# A Nanobody Interface with Nicotinate-Nucleotide Adenylyltransferase, Examined Residue by Residue

The target was nicotinate-nucleotide adenylyltransferase, an enzyme of NAD biosynthesis, and the binder was a nanobody, a single antibody domain. All structures and outcomes below were computed, not measured in any assay.

Target sequence: MRAVYPGSFNPPTIGHIAIVNSAIDHFGISELHLAISTVALGKEKLTVPSVADRVEILRRSLNQIPEASVLETRKQLIADIAEGYDLVILGADKWAQLHDLAFYKDQEHMTQCLRRLPKLAVAPRDGIAVPQEILLTVPEEINSISSSQVRRGKFEWMTKEAYEIGKDRGFWGIS

Starting nanobody sequence: DVQLQASGGGSVQAGGSLRLSCVASQNISIFGGIGWYRQVPGSQRERVALIYQGKITYAGSVEGRFTISRDNAKNSIYLQMNNLKPEDSAVYYCRARRYVAYWGQGTQVTVSS

Predicted complex (target, then binder):
Amino acid sequence: MRAVYPGSFNPPTIGHIAIVNSAIDHFGISELHLAISTVALGKEKLTVPSVADRVEILRRSLNQIPEASVLETRKQLIADIAEGYDLVILGADKWAQLHDLAFYKDQEHMTQCLRRLPKLAVAPRDGIAVPQEILLTVPEEINSISSSQVRRGKFEWMTKEAYEIGKDRGFWGIS
Amino acid sequence: DVQLQASGGGSVQAGGSLRLSCVASQNISIFGGIGWYRQVPGSQRERVALIYQGKITYAGSVEGRFTISRDNAKNSIYLQMNNLKPEDSAVYYCRARRYVAYWGQGTQVTVSS
């Protein structure tokens, strides 16, 4: 089984690692790509950390997970990223994006994209409704972990590798 | 911090059997995913057997020949390997996971034809 997990991973968190491990175990995944889009509406050179830095840090955060690797993609739509995979894993932000008309030409385009999706698994997040049949079971303590809260100072939620590299290179405001 | 100690590897002729053991430094009942992986030099580790939420799964190449089990009272994970083939030769690693994974140091299995 080949799976894809699109996300920003900015930074990678212990929540991302828990989702990856739970999905691998639950579905018997042999190949899992964590996909980072290189296209940020022409803004990729203005970000710190850059896409290249995030890819490196994510790869190091996955070093103990043999089924997992990082994929760079120029695709932005989830249906396009998931093409050729048996399973797509979504976090809460990508679940919301999947049903947001702002990302599509129109309603017909969204409907066509949703029909193209492979099997879904959605990671739980406090306050986000997800159908039970596609909800991925993870340890409950990670449901509140997010990269945005890490960027606001919850550095203990970072992967060890992201914290060390981020501190050394001045990413994410780590003092 | 969790430590896993793997043992029970060795040399055996094709058709033979071995039983691998893995002892955890903590109560293994807290782990949601428990398994065995194997690695041939120059390749990535591959999953051989998994216990997850009471469900057992095997790699197709070992199904019907290998049996994973656990003994919570002994903090131990086992892999019974029967009808061994030369292609089963590898270093075998036990794994225990809650949200992050912990790995044993590995035990060598060598099957001669």

Residues were numbered sequentially along each chain, not by an antibody scheme.

In its modelled pose, the starting nanobody placed several positive side chains against acidic residues of the target. Its third loop (CDR3) supplied most of that charge: Arg95 and Arg97 formed salt bridges with target Asp25, and Arg98 formed one with target Glu141. Arg95 also hydrogen-bonded to target Asn21. In the same loop, binder Tyr99 lay against target Ala18 and made a backbone hydrogen bond to Asn21. From the second loop (CDR2), Leu50 and Tyr52 packed on Asp25, with Tyr52 reaching His26 as well. Framework residues Tyr37, Arg45, Arg47 and Trp103 touched target residues Gly28, Ile29, Gln64, Pro66 and Glu67, and Arg47 paired with Glu67.

Each variant was compared with the incumbent, the best design up to that point.

## R98Y

Arg98, in CDR3, was replaced by tyrosine. The arginine had formed a salt bridge with target Glu141. With R98Y applied to the binder, predicted binding went down. The model did not place Tyr98 reliably, so no new contact could be described. The likely reason was the loss of a positive charge opposite Glu141, which neutral tyrosine could not replace. The starting design remained the incumbent.

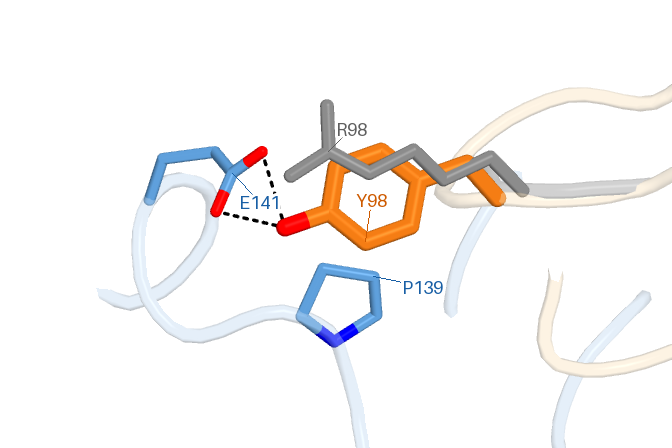
R98Y with target residues Pro139 and Glu141; the old side chain is gray, the new one orange and the target's residues blue. In every panel, a dashed line is a polar contact in that particular model; some don't hold up in repeat predictions, and the text doesn't count them.

## R98Y/Y99F

Here the same replacement at position 98 was joined by Y99F. Arg98 had paired with target Glu141, while Tyr99 had rested on Ala18 and hydrogen-bonded to Asn21 through its backbone. Versus the incumbent, R98Y/Y99F was predicted to bind worse. Neither new side chain settled into a dependable position. Loss of the charge at 98 probably contributed, as that replacement had also been unfavorable alone, but the share owed to Phe99 could not be separated. The starting design was kept.

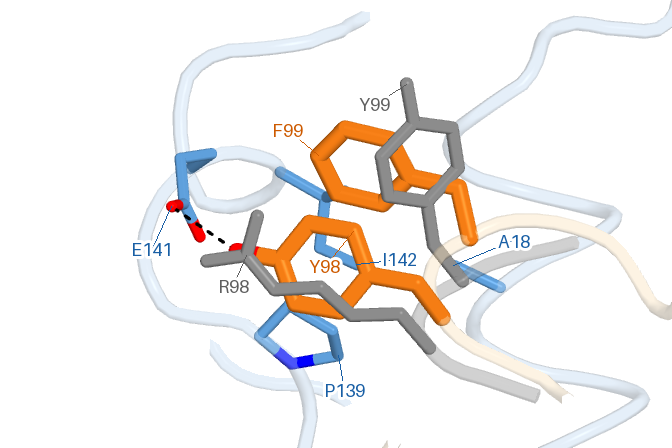
R98Y/Y99F with target residues Ala18, Pro139, Glu141 and Ile142.

## G33S/Y52H

This variant changed two loops. Gly33, in the first loop (CDR1), had made only marginal contact with target Asp25, and Tyr52, in CDR2, had packed against Asp25 and His26. When binding to the target was assessed for G33S/Y52H, the variant was predicted to bind far more strongly than the incumbent. Ser33 now hydrogen-bonded to Asp25, while His52 covered the same two residues as the tyrosine before it. A small polar group beside an acid was a plausible source of gain, but the two replacements were made together and their effects could not be divided. Both were carried forward.

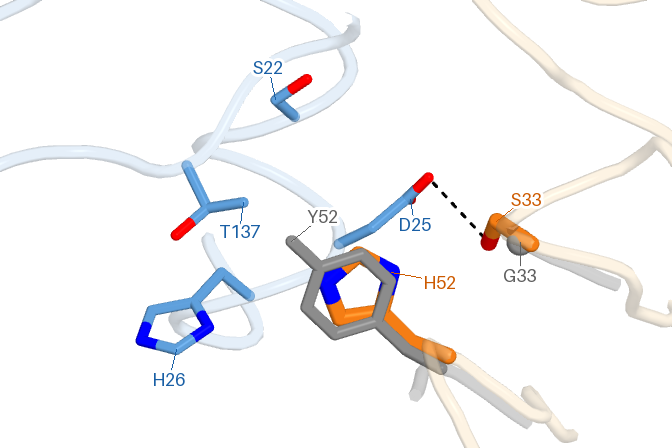
G33S/Y52H with target residues Ser22, Asp25, His26 and Thr137.

## L50G/R95K

Leu50, in CDR2, had packed on target Asp25; Arg95, in CDR3, had formed a salt bridge with Asp25 and a hydrogen bond to Asn21. The L50G/R95K variant was built from the incumbent. Toward the target, it was predicted to be the weaker binder. Gly50 made no lasting contact, and Lys95 kept the salt bridge but not the bond to Asn21. Around them, Arg47 gave up its hydrogen bonds to the backbone of Gly28 and Ile29 and paired with Asp25. The smaller side chain at 50 and the lost polar contact at 95 could each have contributed, and the pair did not show which mattered more. Neither replacement was retained.

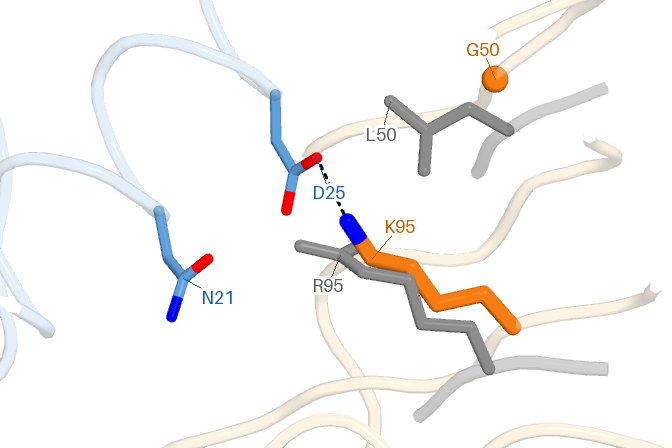
L50G/R95K with target residues Asn21 and Asp25.

## R98L

Position 98 was changed again, this time from arginine to leucine. Arg98 still formed its salt bridge with target Glu141 in the incumbent. As a result of R98L, much of the predicted affinity toward the target was lost. Leu98 had no reliable modelled position. An apolar side chain could offer Glu141 neither a charge nor a hydrogen bond, which probably explained the drop. Arg98 stayed.

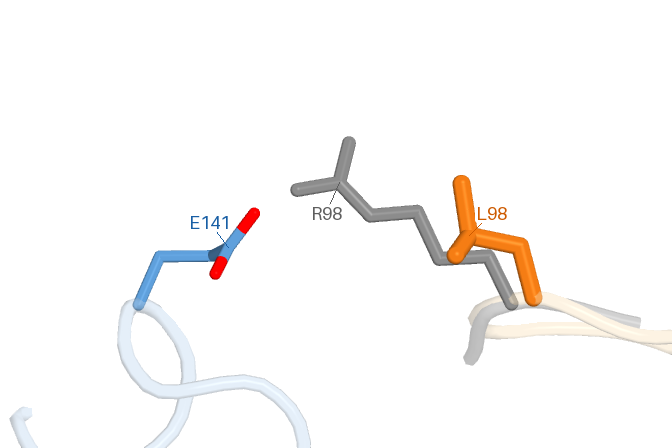
R98L with target residue Glu141.

## Y99I

Tyr99, in CDR3, was replaced by isoleucine. The tyrosine had packed on target Ala18 and hydrogen-bonded to Asn21 through its backbone. The predicted binding of the Y99I variant to the target far outperformed that of the incumbent. Ile99 kept the backbone hydrogen bond and still covered Ala18, but it also packed against Pro139, Glu141 and Ile142. A compact, apolar side chain probably suited these largely apolar surroundings better than a bulky ring carrying a hydroxyl group. Y99I joined G33S and Y52H in the new incumbent.

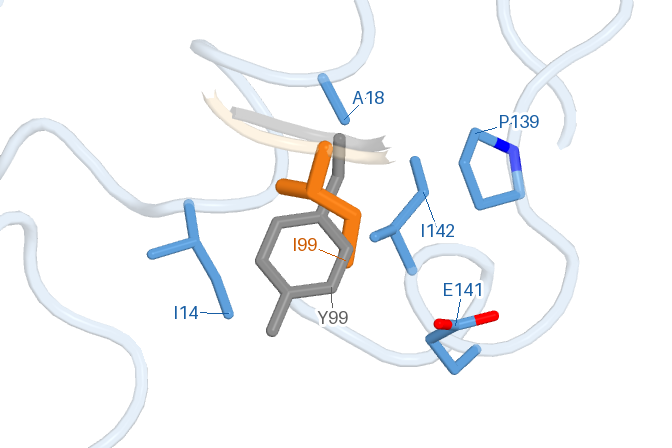
Y99I with target residues Ile14, Ala18, Pro139, Glu141 and Ile142.

## K55R

Lys55, in CDR2, had no lasting contact with the target before its replacement by arginine. With K55R applied to the binder, predicted binding stayed about flat. Arg55 did form a hydrogen bond to the backbone of target His26. Because both side chains carry a positive charge, the replacement altered little chemically, and the extra bond brought no evident predicted benefit. The incumbent kept Lys55.

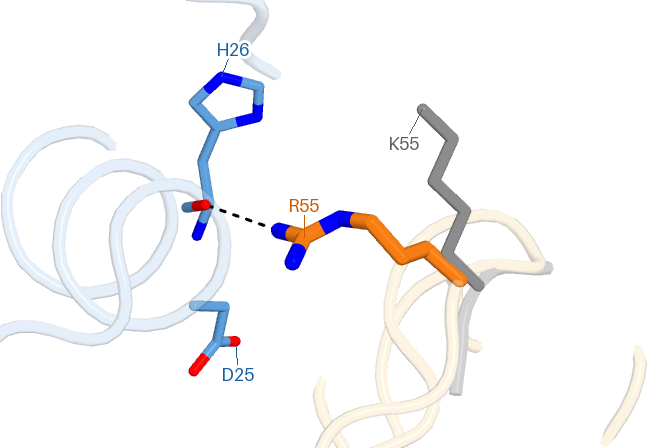
K55R with target residues Asp25 and His26.

## R98Y beside Ile99

R98Y was tried once more, now with isoleucine at position 99. Arg98 had again been paired with target Glu141. Versus the incumbent, R98Y was predicted to bind worse. This time Tyr98 was clearly placed: it packed on Pro139 and Glu141 and hydrogen-bonded to Glu141. The tyrosine therefore had contacts of its own, yet a neutral hydrogen bond probably made a poorer partner for the acid than a positive charge. Arg98 was kept.

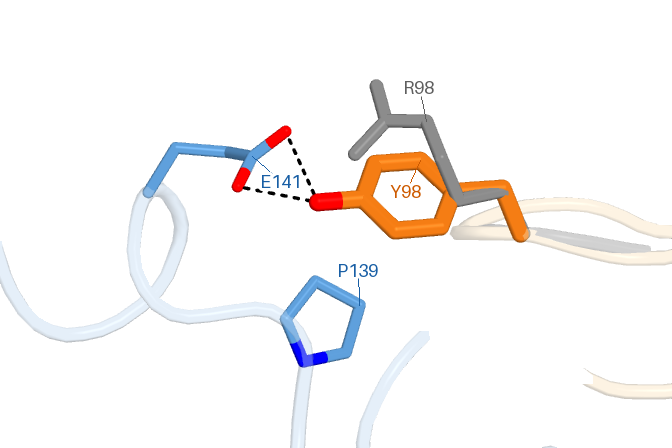
R98Y, in the design carrying Ile99, with target residues Pro139 and Glu141.

## G32M

Gly32, in CDR1, had made no steady contact with the target; methionine replaced it. When binding to the target was assessed for G32M, the variant was predicted to bind more strongly than the incumbent. Met32 packed across Thr137, Val138 and Pro139. Elsewhere, Gln53 gained contact with Thr137, Arg97 hydrogen-bonded to Ser22, and Arg98 touched Pro139, while Tyr37 lost its contacts with Pro66 and Glu67. The likely reason was that a long apolar side chain covered a mostly apolar stretch of loop that glycine had left open. G32M was carried forward with the three earlier replacements.

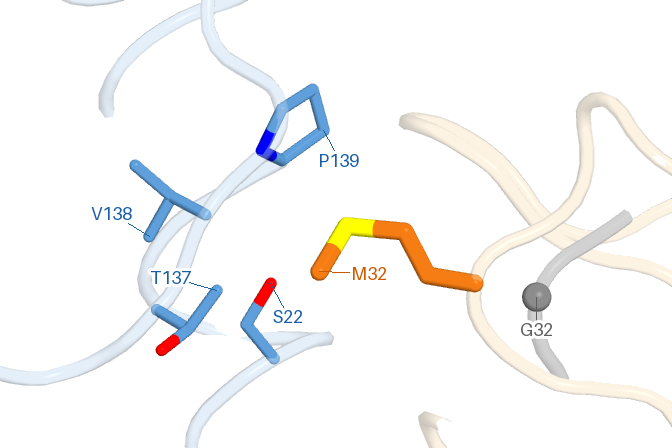
G32M with target residues Ser22, Thr137, Val138 and Pro139.

## L50W

Leu50, which packed on target Asp25, was replaced by tryptophan. The L50W variant was built from the incumbent. Toward the target, it was predicted to be neither clearly stronger nor clearly weaker. Trp50 hydrogen-bonded to the backbone of Asp25 and packed on Gly28, and Tyr37 regained its contacts with Pro66 and Glu67. The larger aromatic side chain was evidently accommodated in the model, but the contacts did not explain why these additions produced no predicted gain. Leu50 remained.

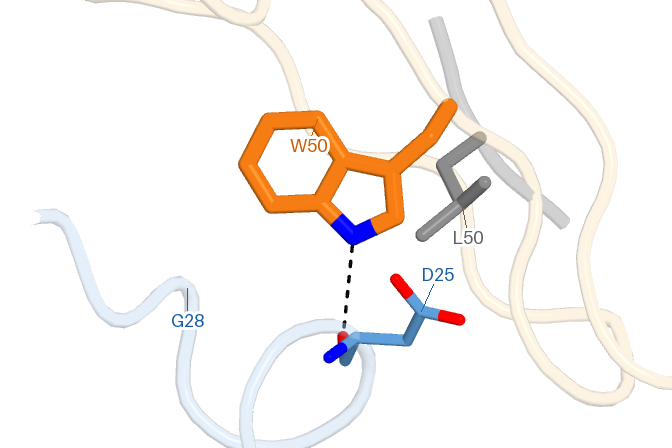
L50W with target residues Asp25 and Gly28.

## H52R

His52 had packed on target Asp25 and His26. Arginine took its place. As a result of H52R, a large part of the predicted affinity toward the target was lost. Arg52 still packed on both residues and even hydrogen-bonded to His26, but Met32 and Gln53 both lost contact with Thr137. The longer side chain may have disturbed its neighbors; its own contacts gave no sign of a problem, and a positive charge near Asp25 might have been expected to help. His52 was kept.

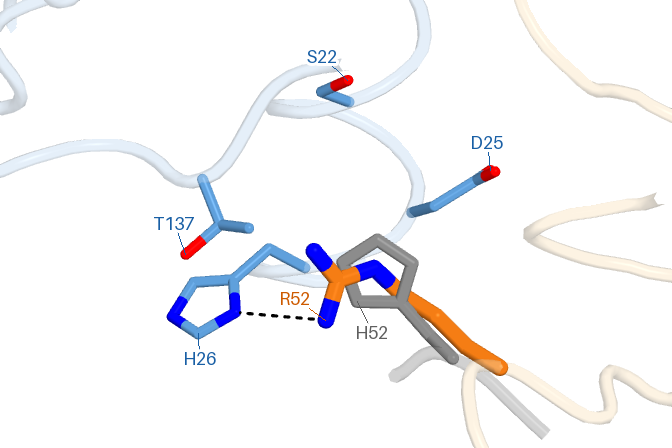
H52R with target residues Ser22, Asp25, His26 and Thr137.

## M32S/R98W

Two contact residues were replaced together. Met32 had packed on target Thr137, Val138 and Pro139, while Arg98 had packed on Pro139 and formed a salt bridge with Glu141. The predicted binding of the M32S/R98W variant to the target underperformed that of the incumbent by a wide margin. Ser32 made no steady contact. Trp98 packed on Pro139 and Glu141 and hydrogen-bonded to the latter, but it carried no charge. Lost apolar cover and a lost salt bridge were both plausible causes, and the variant did not apportion them. Neither replacement was adopted.

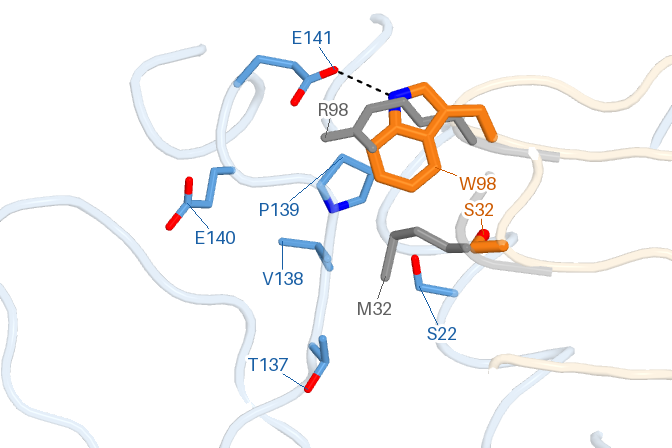
M32S/R98W with target residues Ser22, Thr137, Val138, Pro139, Glu140 and Glu141.

## S33L

Ser33 had hydrogen-bonded to target Asp25 before leucine replaced it. With S33L applied to the binder, predicted binding went down. Leu33 packed on Asp25 but could not hydrogen-bond through its side chain. Leu50 also lost its contact with Asp25, and His52 lost its contact with His26. An apolar group was probably a poor match for a charged acid, and its bulk may have shifted the neighbors. Ser33 remained.

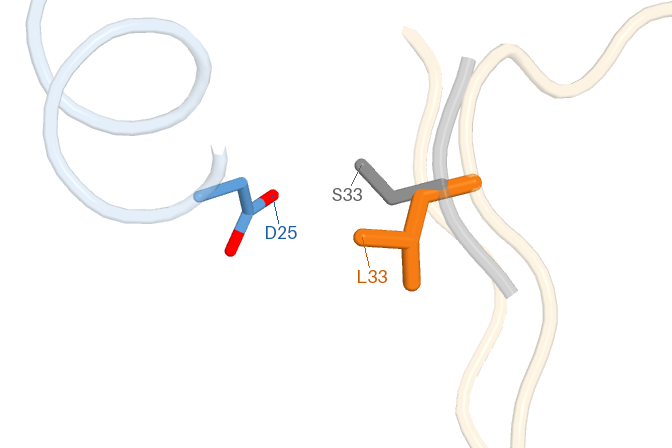
S33L with target residue Asp25.

## R97L

Arg97, in CDR3, had packed on target Asn21, hydrogen-bonded to Ser22 and formed a salt bridge with Asp25. Its replacement was leucine. Versus the incumbent, R97L was predicted to bind about equally well. Leu97 retained only the packing on Asn21, while Ile99 gained contact with Glu141. Asp25 still had a positive partner in Arg95, which may have made the second charge dispensable. The incumbent kept Arg97.

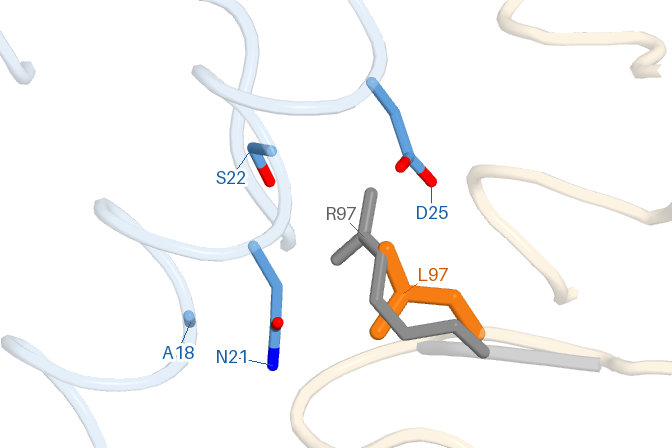
R97L with target residues Ala18, Asn21, Ser22 and Asp25.

## R95Q

Arg95 had formed a salt bridge with target Asp25; glutamine replaced it. When binding to the target was assessed for R95Q, the variant was predicted to bind less strongly than the incumbent. Gln95 made no steady contact, and Arg97 lost its hydrogen bond to Ser22. The probable reason was the removal of a positive charge facing Asp25. Arg95 was retained.

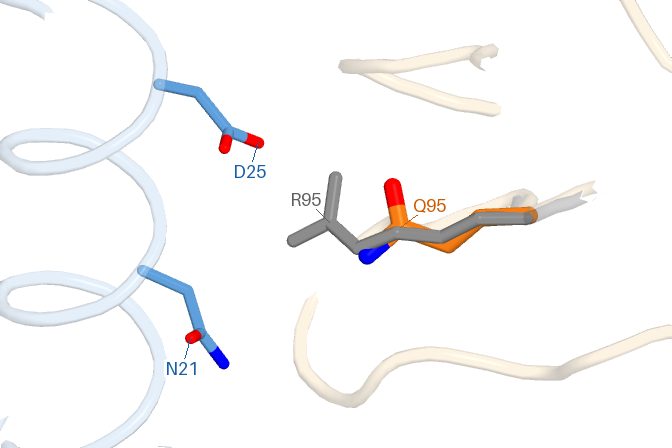
R95Q with target residues Asn21 and Asp25.

## Q53E

Gln53, in CDR2, had packed on target Thr137. Glutamate, similar in size but negatively charged, replaced it. The Q53E variant was built from the incumbent. Toward the target, it was predicted to be neither clearly stronger nor clearly weaker. Glu53 packed on Thr137 just as the glutamine had, and the added charge found no partner there, consistent with the small effect. Gln53 stayed.

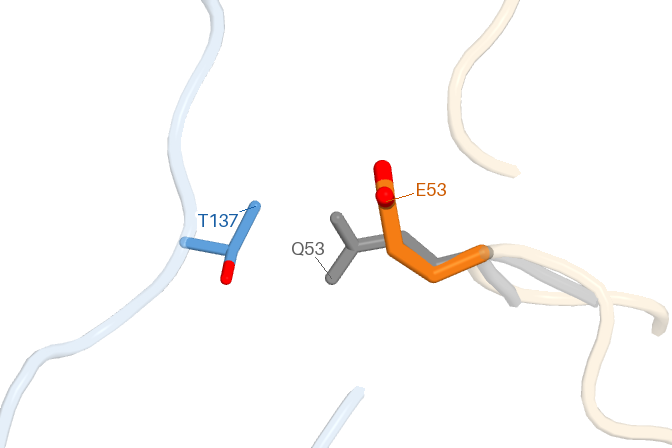
Q53E with target residue Thr137.

## The best design

The best design overall was the G32M variant, which combined G32M, G33S, Y52H and Y99I. It was predicted to bind far better than the starting nanobody.

Best nanobody sequence: DVQLQASGGGSVQAGGSLRLSCVASQNISIFMSIGWYRQVPGSQRERVALIHQGKITYAGSVEGRFTISRDNAKNSIYLQMNNLKPEDSAVYYCRARRIVAYWGQGTQVTVSS

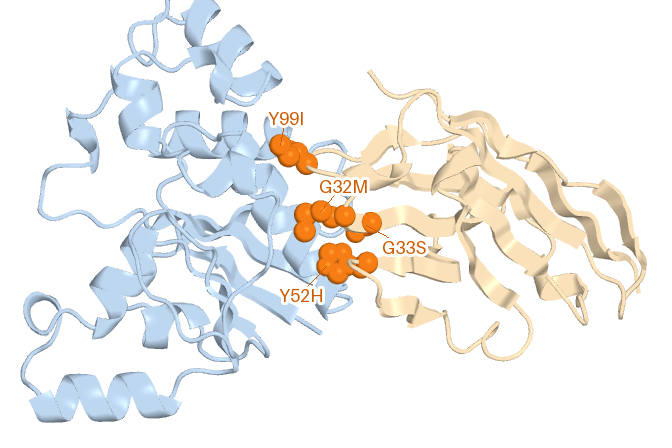
The whole complex, with the target pale blue, the binder pale orange and the side chains that differ from the start shown as orange spheres.

## What this target wants from a binder

The predictions favored positive charge at two CDR3 positions. At position 98, arginine opposite target Glu141 was the clearest requirement: tyrosine was unfavorable even when it hydrogen-bonded to the acid, leucine was much worse, and tryptophan failed in a paired change. At position 95, arginine facing Asp25 was favored over glutamine. Lysine kept that salt bridge, but it was tested only alongside L50G, so its own merit stayed open. Charge was not equally valuable everywhere, since Arg97 could become leucine with little predicted change.

In the same loop, position 99 favored compact, apolar isoleucine against Ala18, Pro139 and Ile142. Position 32 favored methionine over glycine along Thr137–Pro139; serine there was tested only together with the loss of Arg98.

Near Asp25, the predictions favored a small hydrogen-bonding residue at position 33, where leucine was worse than serine. Histidine at 52 was strongly preferred to arginine, although its advantage over the original tyrosine was never separated from the effect of G33S. Positions 50, 53 and 55 tolerated tryptophan, glutamate and arginine respectively, with little predicted effect, while glycine at 50 remained unresolved.

For a new binder to this surface, the predictions favor keeping arginines opposite Glu141 and Asp25, covering the apolar residues nearby with modest apolar side chains, and placing a small polar group beside Asp25. They advise against neutralizing position 98 or putting a long charged side chain at 52, and against judging a replacement by its number of contacts alone.